# Side-chain choices in a minibinder against carnitinyl-CoA dehydratase

The surface that this binder covered on carnitinyl-CoA dehydratase, an enzyme from Pseudomonadota, was built largely from loops and mixed aliphatic and aromatic side chains with charged ones. The binder, a helical protein of 65 residues, met it with helix 1, helix 2 and the loop between them.

Target sequence: MNGSPLLTMDGAVATITLQRPDKANRLTPDDLATLYAHIATVNALAEVLVLRLQSGGKYFCSGFDIGKIGDRLAIGFGTLVDALELARPVTIAVIHGGLYGGAVDLALACDFRIGVTGGDMFNPAARLGLHYYATGLQRYVERIGLDAAKRLYLTAERIDATEMHRIGYLTQLVEPGDLAMAAAKLTTTLAGMAPIALLGMKKNLNRIARGTADATEIARDCNAARESADLQEGRAAWAEKRAPKFSGR

Starting binder sequence: MKEDIERAINSAVSLLPIDDEPLLRDALSQAKRLRKEAKAKGLDSLVDLIEDFMDEFEEKIEKMR

Computed backbone of the complex, before any changes:
Amino acid sequence: MNGSPLLTMDGAVATITLQRPDKANRLTPDDLATLYAHIATVNALAEVLVLRLQSGGKYFCSGFDIGKIGDRLAIGFGTLVDALELARPVTIAVIHGGLYGGAVDLALACDFRIGVTGGDMFNPAARLGLHYYATGLQRYVERIGLDAAKRLYLTAERIDATEMHRIGYLTQLVEPGDLAMAAAKLTTTLAGMAPIALLGMKKNLNRIARGTADATEIARDCNAARESADLQEGRAAWAEKRAPKFSGR
Amino acid sequence: MKEDIERAINSAVSLLPIDDEPLLRDALSQAKRLRKEAKAKGLDSLVDLIEDFMDEFEEKIEKMR
């Protein structure tokens, strides 16, 4: 069976599925390159508004396996995680189980993380004397705040799904039997939004959090939405008490 | 490149607290492979680090019996 990450499409929704469940969905060097290419494919498909990251088996993902020491990776792990953060569509990690090592940062790069009771996370870096990479540290501070980031990185403690939700790592926590419905509900909600406003705001919020926002670019995105046909459709649908039919223009 | 090796070691070691013997044996197998390659490349500090983790994996697996 081919364990390469699978990309599937259904209208405005793309889904990447990790396919090594008997290895806790660890990522090989070839998987990094495949995932990077999948993200590039999805970025080029303007009709895609939502990208879901999911897997199967007992665990969500256990991070990265380098293959051979000394071989140069076509795509480094940090480069992949950065690419996921910068993805054009809105991203959802569907976290059906525990996640470990670098997988903690991979899922953190998504816009939303829906987890389940019974899941957990563990990243031992400081116990090993390993200093984490710059963009990984930035993401923790941006997404869960300085104090939670210090706690997780400096104590290297394992935390369960309740605590993951309490500190803001999980954007939503559900029972395992409710995960598919919760993911579908969020997906449907996001896919029903006006694309210019949705994607522009996702991009600009990330840049504001990173300290790289450009006021001129935000103004251009605001003007594009203001002048769009979708703004007119949104107003009409609201007045007519119907669901809007956005075109992305 | 060294950051990618560190991430791989971090990922393997992150499995130590998980009570799943087949997964721990797979992680130990990965550590053995990495040690062999590190030895072949003369990376003595990395070999020592990997061997410490192998001992912890073996101890964990033994405790699960």

All structures and changes in binding came from prediction, and none from measurement. Each variant was built on the baseline, the best design up to that point, and compared with it. Replacements were always made in the binder.

## Helix 1 and the loop beyond it

The first variant had valine in place of Ala8, which lay against target Ile66, and isoleucine in place of Phe53, a helix 3 residue without lasting target contact. Predicted binding was weaker than for the baseline. Val8 still met Ile66, but the binder shifted, and its Asn10 lost a hydrogen bond to target Asn123. Either extra bulk at the interface or altered packing within the binder could have been responsible.

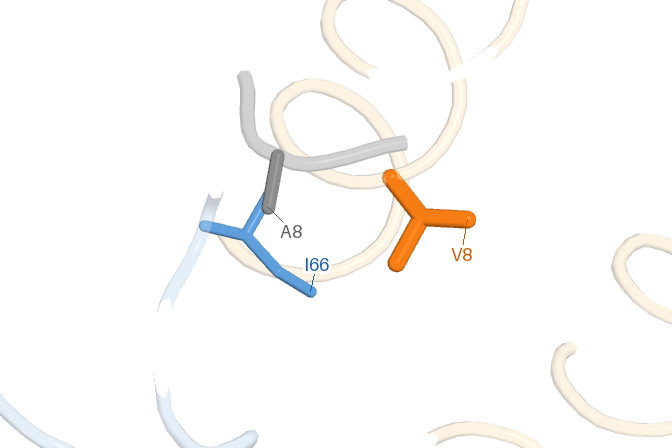
Valine in place of Ala8 near target Ile66, with the old binder laid onto the new pose; old side chains are gray, new ones orange and target residues blue. Only one of the repeated predictions is pictured each time, with dashes for its possible hydrogen bonds; the text follows the consensus of the predictions, so the two can differ.

Next came leucine in place of Pro17, a loop residue resting on target Phe122 and Arg158. This shifted predicted binding unfavorably. Leucine kept both partners, while binder Leu15 lost touch with target Tyr100. Proline restricts the backbone, so its ring may have held the turn out of helix 1 in a useful shape.

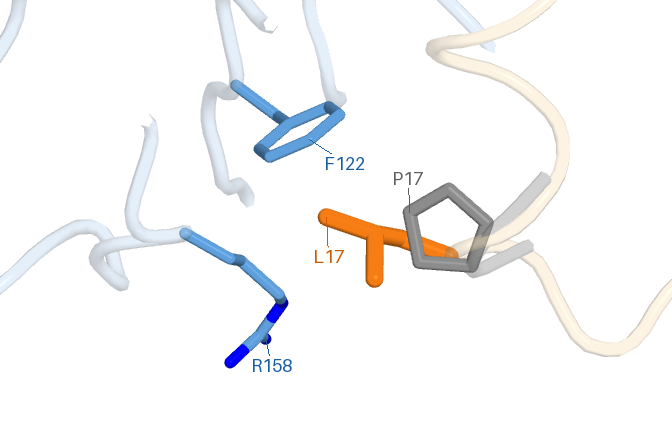
Leucine in place of Pro17, beside target Phe122 and Arg158.

Valine in place of Asp4 was combined with phenylalanine in place of Ser14. The aspartate had touched target Ile66 and Leu73, while the serine lay against Tyr100 and Pro124 and hydrogen-bonded to the Gly101 backbone. The pair appeared highly unfavorable to predicted binding, and no reliable complex emerged. A phenyl ring may not have fitted the serine's niche, although the valine could also have contributed.

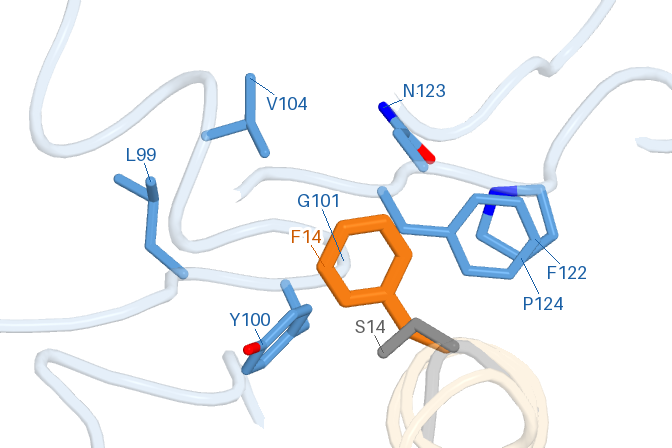
Phenylalanine in place of Ser14, laid onto the earlier pose near target Tyr100, Gly101 and Pro124.

Another variant had leucine in place of Val13, which touched target Pro124 and Leu128. The model suggested that affinity stayed about where it was. Leucine kept Leu128 but lost Pro124, and binder Phe53 reached target Arg127. Such gains and losses may have cancelled, and valine was retained.

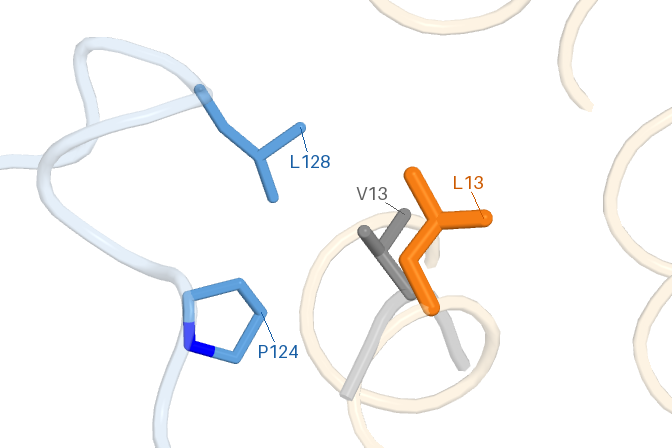
Leucine in place of Val13, with target Pro124 and Leu128.

## Side chains along helices 1 and 2

Arginine in place of Asp26 came together with arginine in place of Leu43. The aspartate, in helix 2, formed salt bridges with target Lys23 and Arg26, whereas the leucine sat in a loop with no steady hold on the target. These replacements rendered the binder far less potent in the prediction, leaving it without a dependable placement. Setting a positive charge against two others plausibly caused repulsion, but losing Leu43 might also have disturbed the fold.

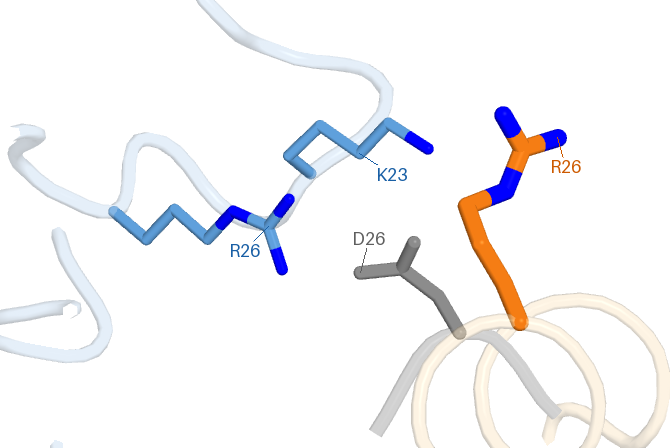
Arginine in place of Asp26, laid onto the earlier pose beside target Lys23 and Arg26.

With glutamate in place of Asp4, the neighbor of target Ile66 and Leu73, the modelled complex was likely no different in tightness from the baseline. Glutamate kept only Leu73, and binder Leu34 exchanged target Ile69 for Ile66. The unchanged charge may explain why a longer side chain mattered little. Aspartate stayed.

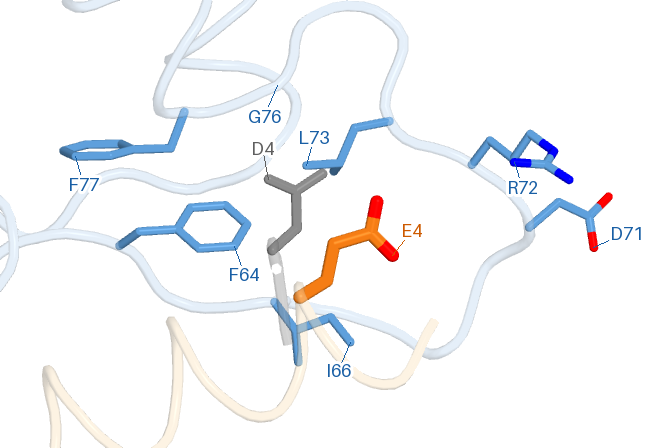
Glutamate in place of Asp4, near target Ile66 and Leu73.

The next variant had phenylalanine in place of Asn10. This helix 1 asparagine hydrogen-bonded to target Asn123 and the Ala125 backbone, and touched Pro124, Ala125 and Leu128. Against the baseline, predicted binding was stronger. The ring gave up those hydrogen bonds but nestled among target Gly101, Asn123, Pro124, Ala125, Leu128 and Leu130. Burying a broad nonpolar surface probably paid better than polar bonds, which must compete with water. This variant became the baseline.

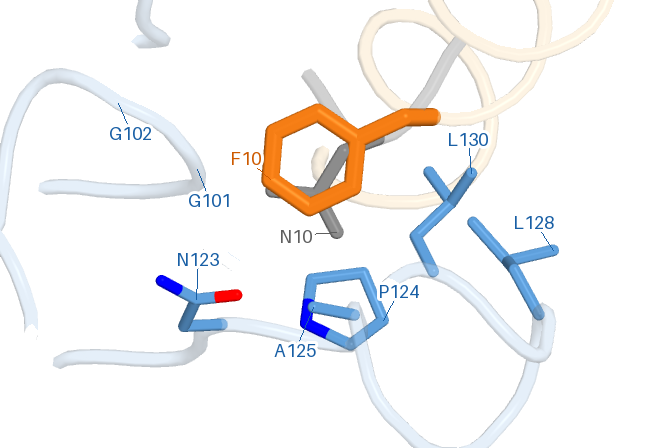
Phenylalanine in place of Asn10, among target Gly101, Asn123, Pro124, Ala125, Leu128 and Leu130.

Leucine in place of Asp26, which now only grazed target Lys23, moved predicted binding in an unfavorable direction. The leucine made just glancing contact with target Lys23 and Arg26. A negative charge may have helped near these basic residues even without a firm salt bridge, which would also fit the earlier arginine variant.

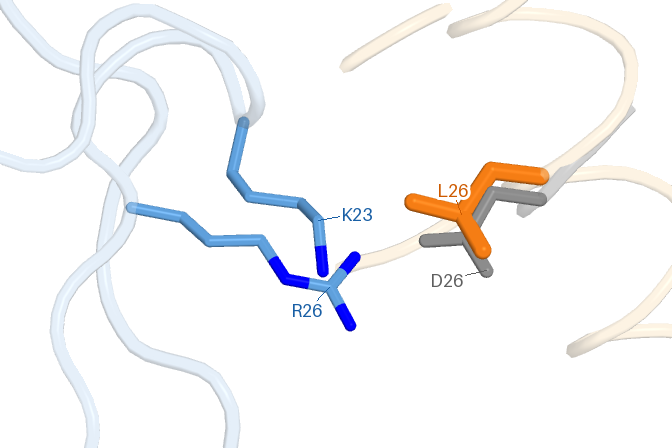
Leucine in place of Asp26, facing target Lys23 and Arg26.

Farther along helix 2 came tryptophan in place of Leu34, which leaned on target Ile69. It seemed from the model that this was unfavorable to binding. Tryptophan met the same isoleucine and found no new partner, so the contacts did not explain the decline.

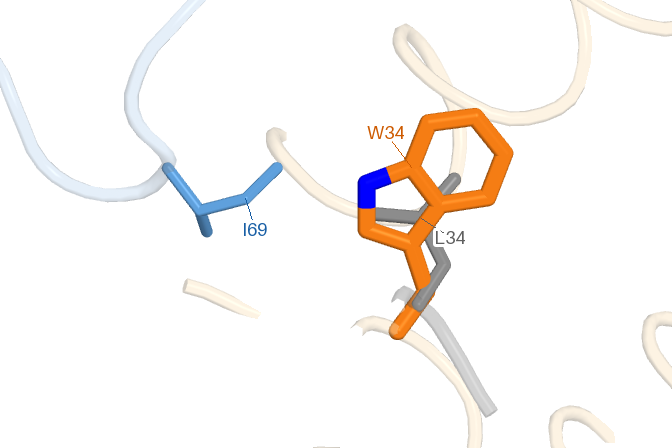
Tryptophan in place of Leu34, next to target Ile69.

## The target-facing side of helix 1 and the adjoining loop

One variant had valine in place of Phe10, whose contacts ran from target Gly101 and Asn123 to Leu130. The model put affinity far lower than before. Valine still touched Pro124, Ala125, Leu128 and Leu130, but did not reach Gly101 or Asn123. Nonpolar character alone was apparently insufficient: valine offered neither the reach of the ring nor the hydrogen bonds of the original asparagine.

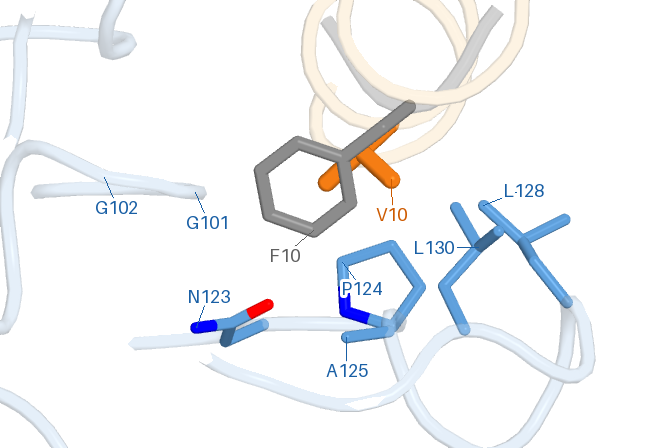
Valine in place of Phe10, with target Gly101, Asn123, Pro124, Ala125, Leu128 and Leu130.

Glutamine in place of Glu6 was paired with valine in place of Ile18. The glutamate only brushed target Leu130, and the isoleucine, in the loop, lay against target Tyr59 and Tyr100. Together the replacements made the binder more potent in the prediction. Gln6 settled against Leu130 and hydrogen-bonded to the Leu128 backbone, while Val18 kept both tyrosines. Unlike a carboxylate, an amide can donate a hydrogen bond to a backbone carbonyl, and valine may have fitted more comfortably. Neither was tested alone, so the credit could not be divided. Both entered the baseline.

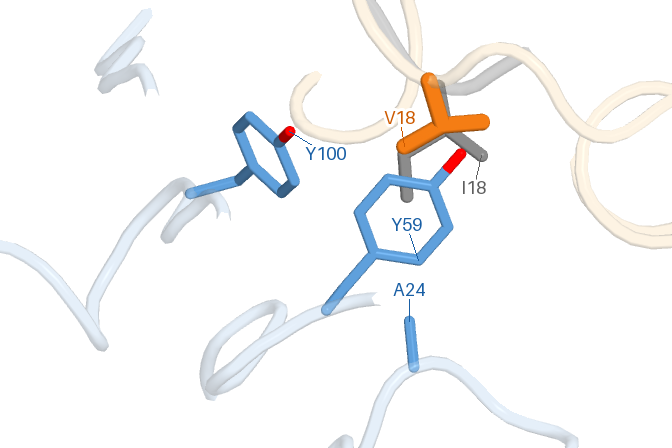
Valine in place of Ile18, beside target Ala24, Tyr59 and Tyr100.

Lysine in place of Glu3 was tried with glutamate in place of Ala8. The old glutamate made faint contact with target Leu130, and the alanine now touched target Ile69. The modelled complex was likely much looser than the baseline's, and its arrangement could not be trusted. A charged group probably suited the nonpolar surroundings of position 8 poorly. Both variants that enlarged Ala8 fared worse, though each carried a second replacement.

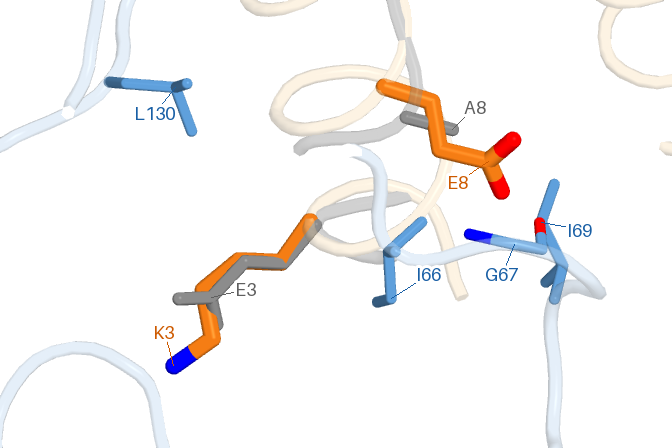
Glutamate in place of Ala8 and lysine in place of Glu3, laid onto the earlier pose with target Ile66, Gly67, Ile69 and Leu130.

Glutamate in place of Asp4 returned on this baseline, where the aspartate touched target Ile69. Predicted binding was about equivalent. Glutamate kept that contact and added a hydrogen bond to the target's Gly70 backbone. Near the end of a helix, such a bond may have been too exposed to count for much, and aspartate was again retained.

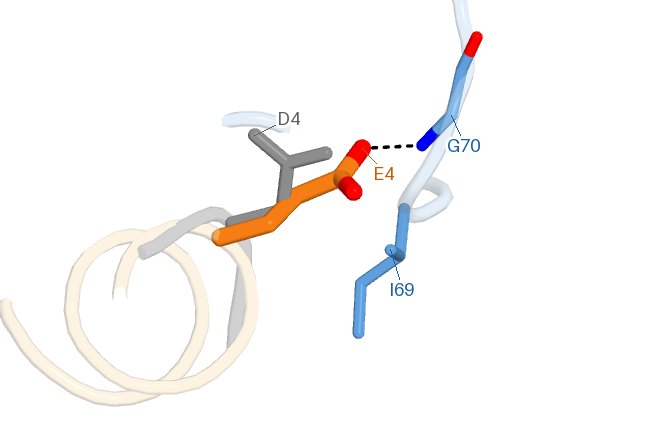
Glutamate in place of Asp4, by target Ile69 and Gly70.

## The loop and the start of helix 2

Valine in place of Leu23 shortened a helix 2 side chain that lay against target Lys23, Ala24 and Tyr59. It shifted predicted binding unfavorably. Valine reached only the lysine, and binder Asp20 also parted from Tyr59. New hydrogen bonds from binder Ser11 to target Arg26 and the Phe64 backbone apparently did not make up for the lost packing.

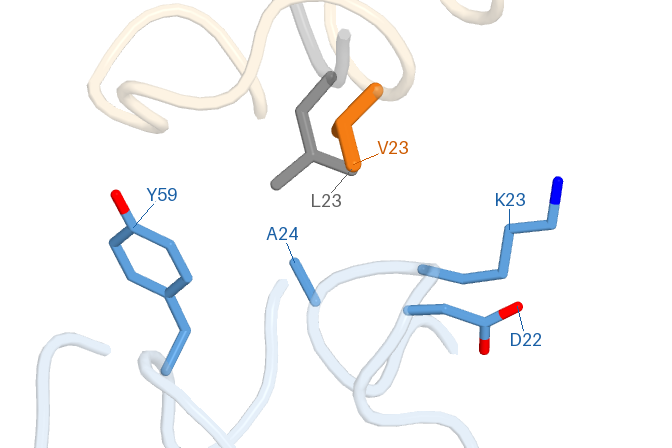
Valine in place of Leu23, near target Lys23, Ala24 and Tyr59.

Glutamate in place of Asp4, the neighbor of target Ile69, was then joined by phenylalanine in place of Pro17, which now touched target Tyr100, Phe122 and Arg158. The combination appeared unfavorable to predicted binding. Glu4 kept Ile69, whereas Phe17 kept Phe122 and Arg158 but lost Tyr100. Since the glutamate alone had made little difference, phenylalanine was the likelier cause.

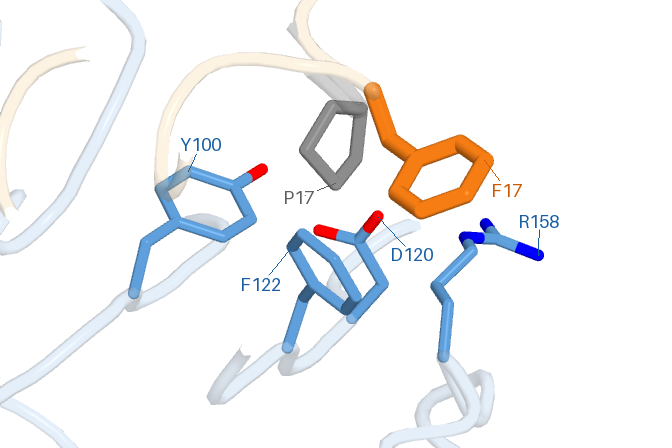
Phenylalanine in place of Pro17 in the paired variant, with target Tyr100, Asp120, Phe122 and Arg158.

Phenylalanine in place of Pro17 was also tested by itself, replacing the same ring that met target Tyr100, Phe122 and Arg158. The model suggested lower affinity than the baseline's. Contact with Tyr100 was lost again, and this replacement alone sufficed for a decline. Together with the leucine variant, this pointed to a preference for proline's compact, rigid shape.

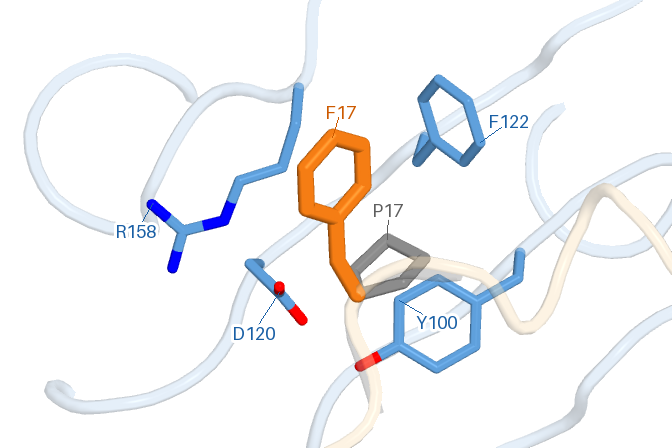
Phenylalanine alone in place of Pro17, with target Tyr100, Asp120, Phe122 and Arg158.

Tyrosine in place of Val18 changed the loop residue lying against target Tyr59 and Tyr100. It left the binder far less potent in the prediction, with no credible bound structure. A site that had accepted isoleucine and valine probably lacked room for an aromatic ring.

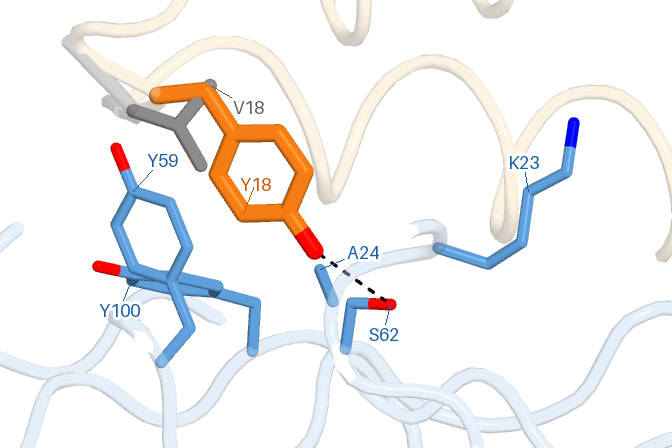
Tyrosine in place of Val18, laid onto the earlier pose near target Ala24, Tyr59, Ser62 and Tyr100.

## The interface as a whole

The best design carried glutamine in place of Glu6, phenylalanine in place of Asn10 and valine in place of Ile18. It was predicted to bind far better than the starting design, and its interface was modelled with confidence.

Final binder sequence: MKEDIQRAIFSAVSLLPVDDEPLLRDALSQAKRLRKEAKAKGLDSLVDLIEDFMDEFEEKIEKMR

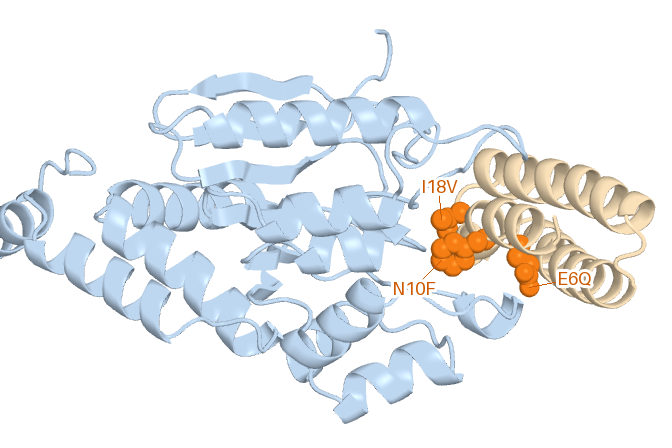
The whole final complex, with the target pale blue, the binder pale orange and the side chains that differ from the start as orange spheres.

The predictions favored an interface centered on a large aromatic side chain at binder position 10, reaching target Gly101, Asn123 to Ala125, Leu128, Leu130 and Tyr132. Beside it, position 13 accepted valine or leucine. Proline at 17 suited target Tyr100, Phe122 and Arg158, and leucine at 23 had the length to reach target Ala24 and Tyr59. Glutamine at 6, bonded to the target's Leu128 backbone, and valine at 18, against the tyrosines, were favored as a pair. Position 4 accepted either acidic residue. Binder Leu49, Phe53 and Glu56 in helix 3 also met target Arg127 in the final model, although their contribution was never isolated.

The predictions argued against shrinking positions 10 or 23 to valine, replacing Pro17 with a larger hydrophobic residue, and putting bulky aromatics at 18 or 34. They also favored keeping aspartate at 26, near target Lys23 and Arg26. More tentatively, because the evidence came from paired replacements, they favored keeping the side chains at 8 and 14 small.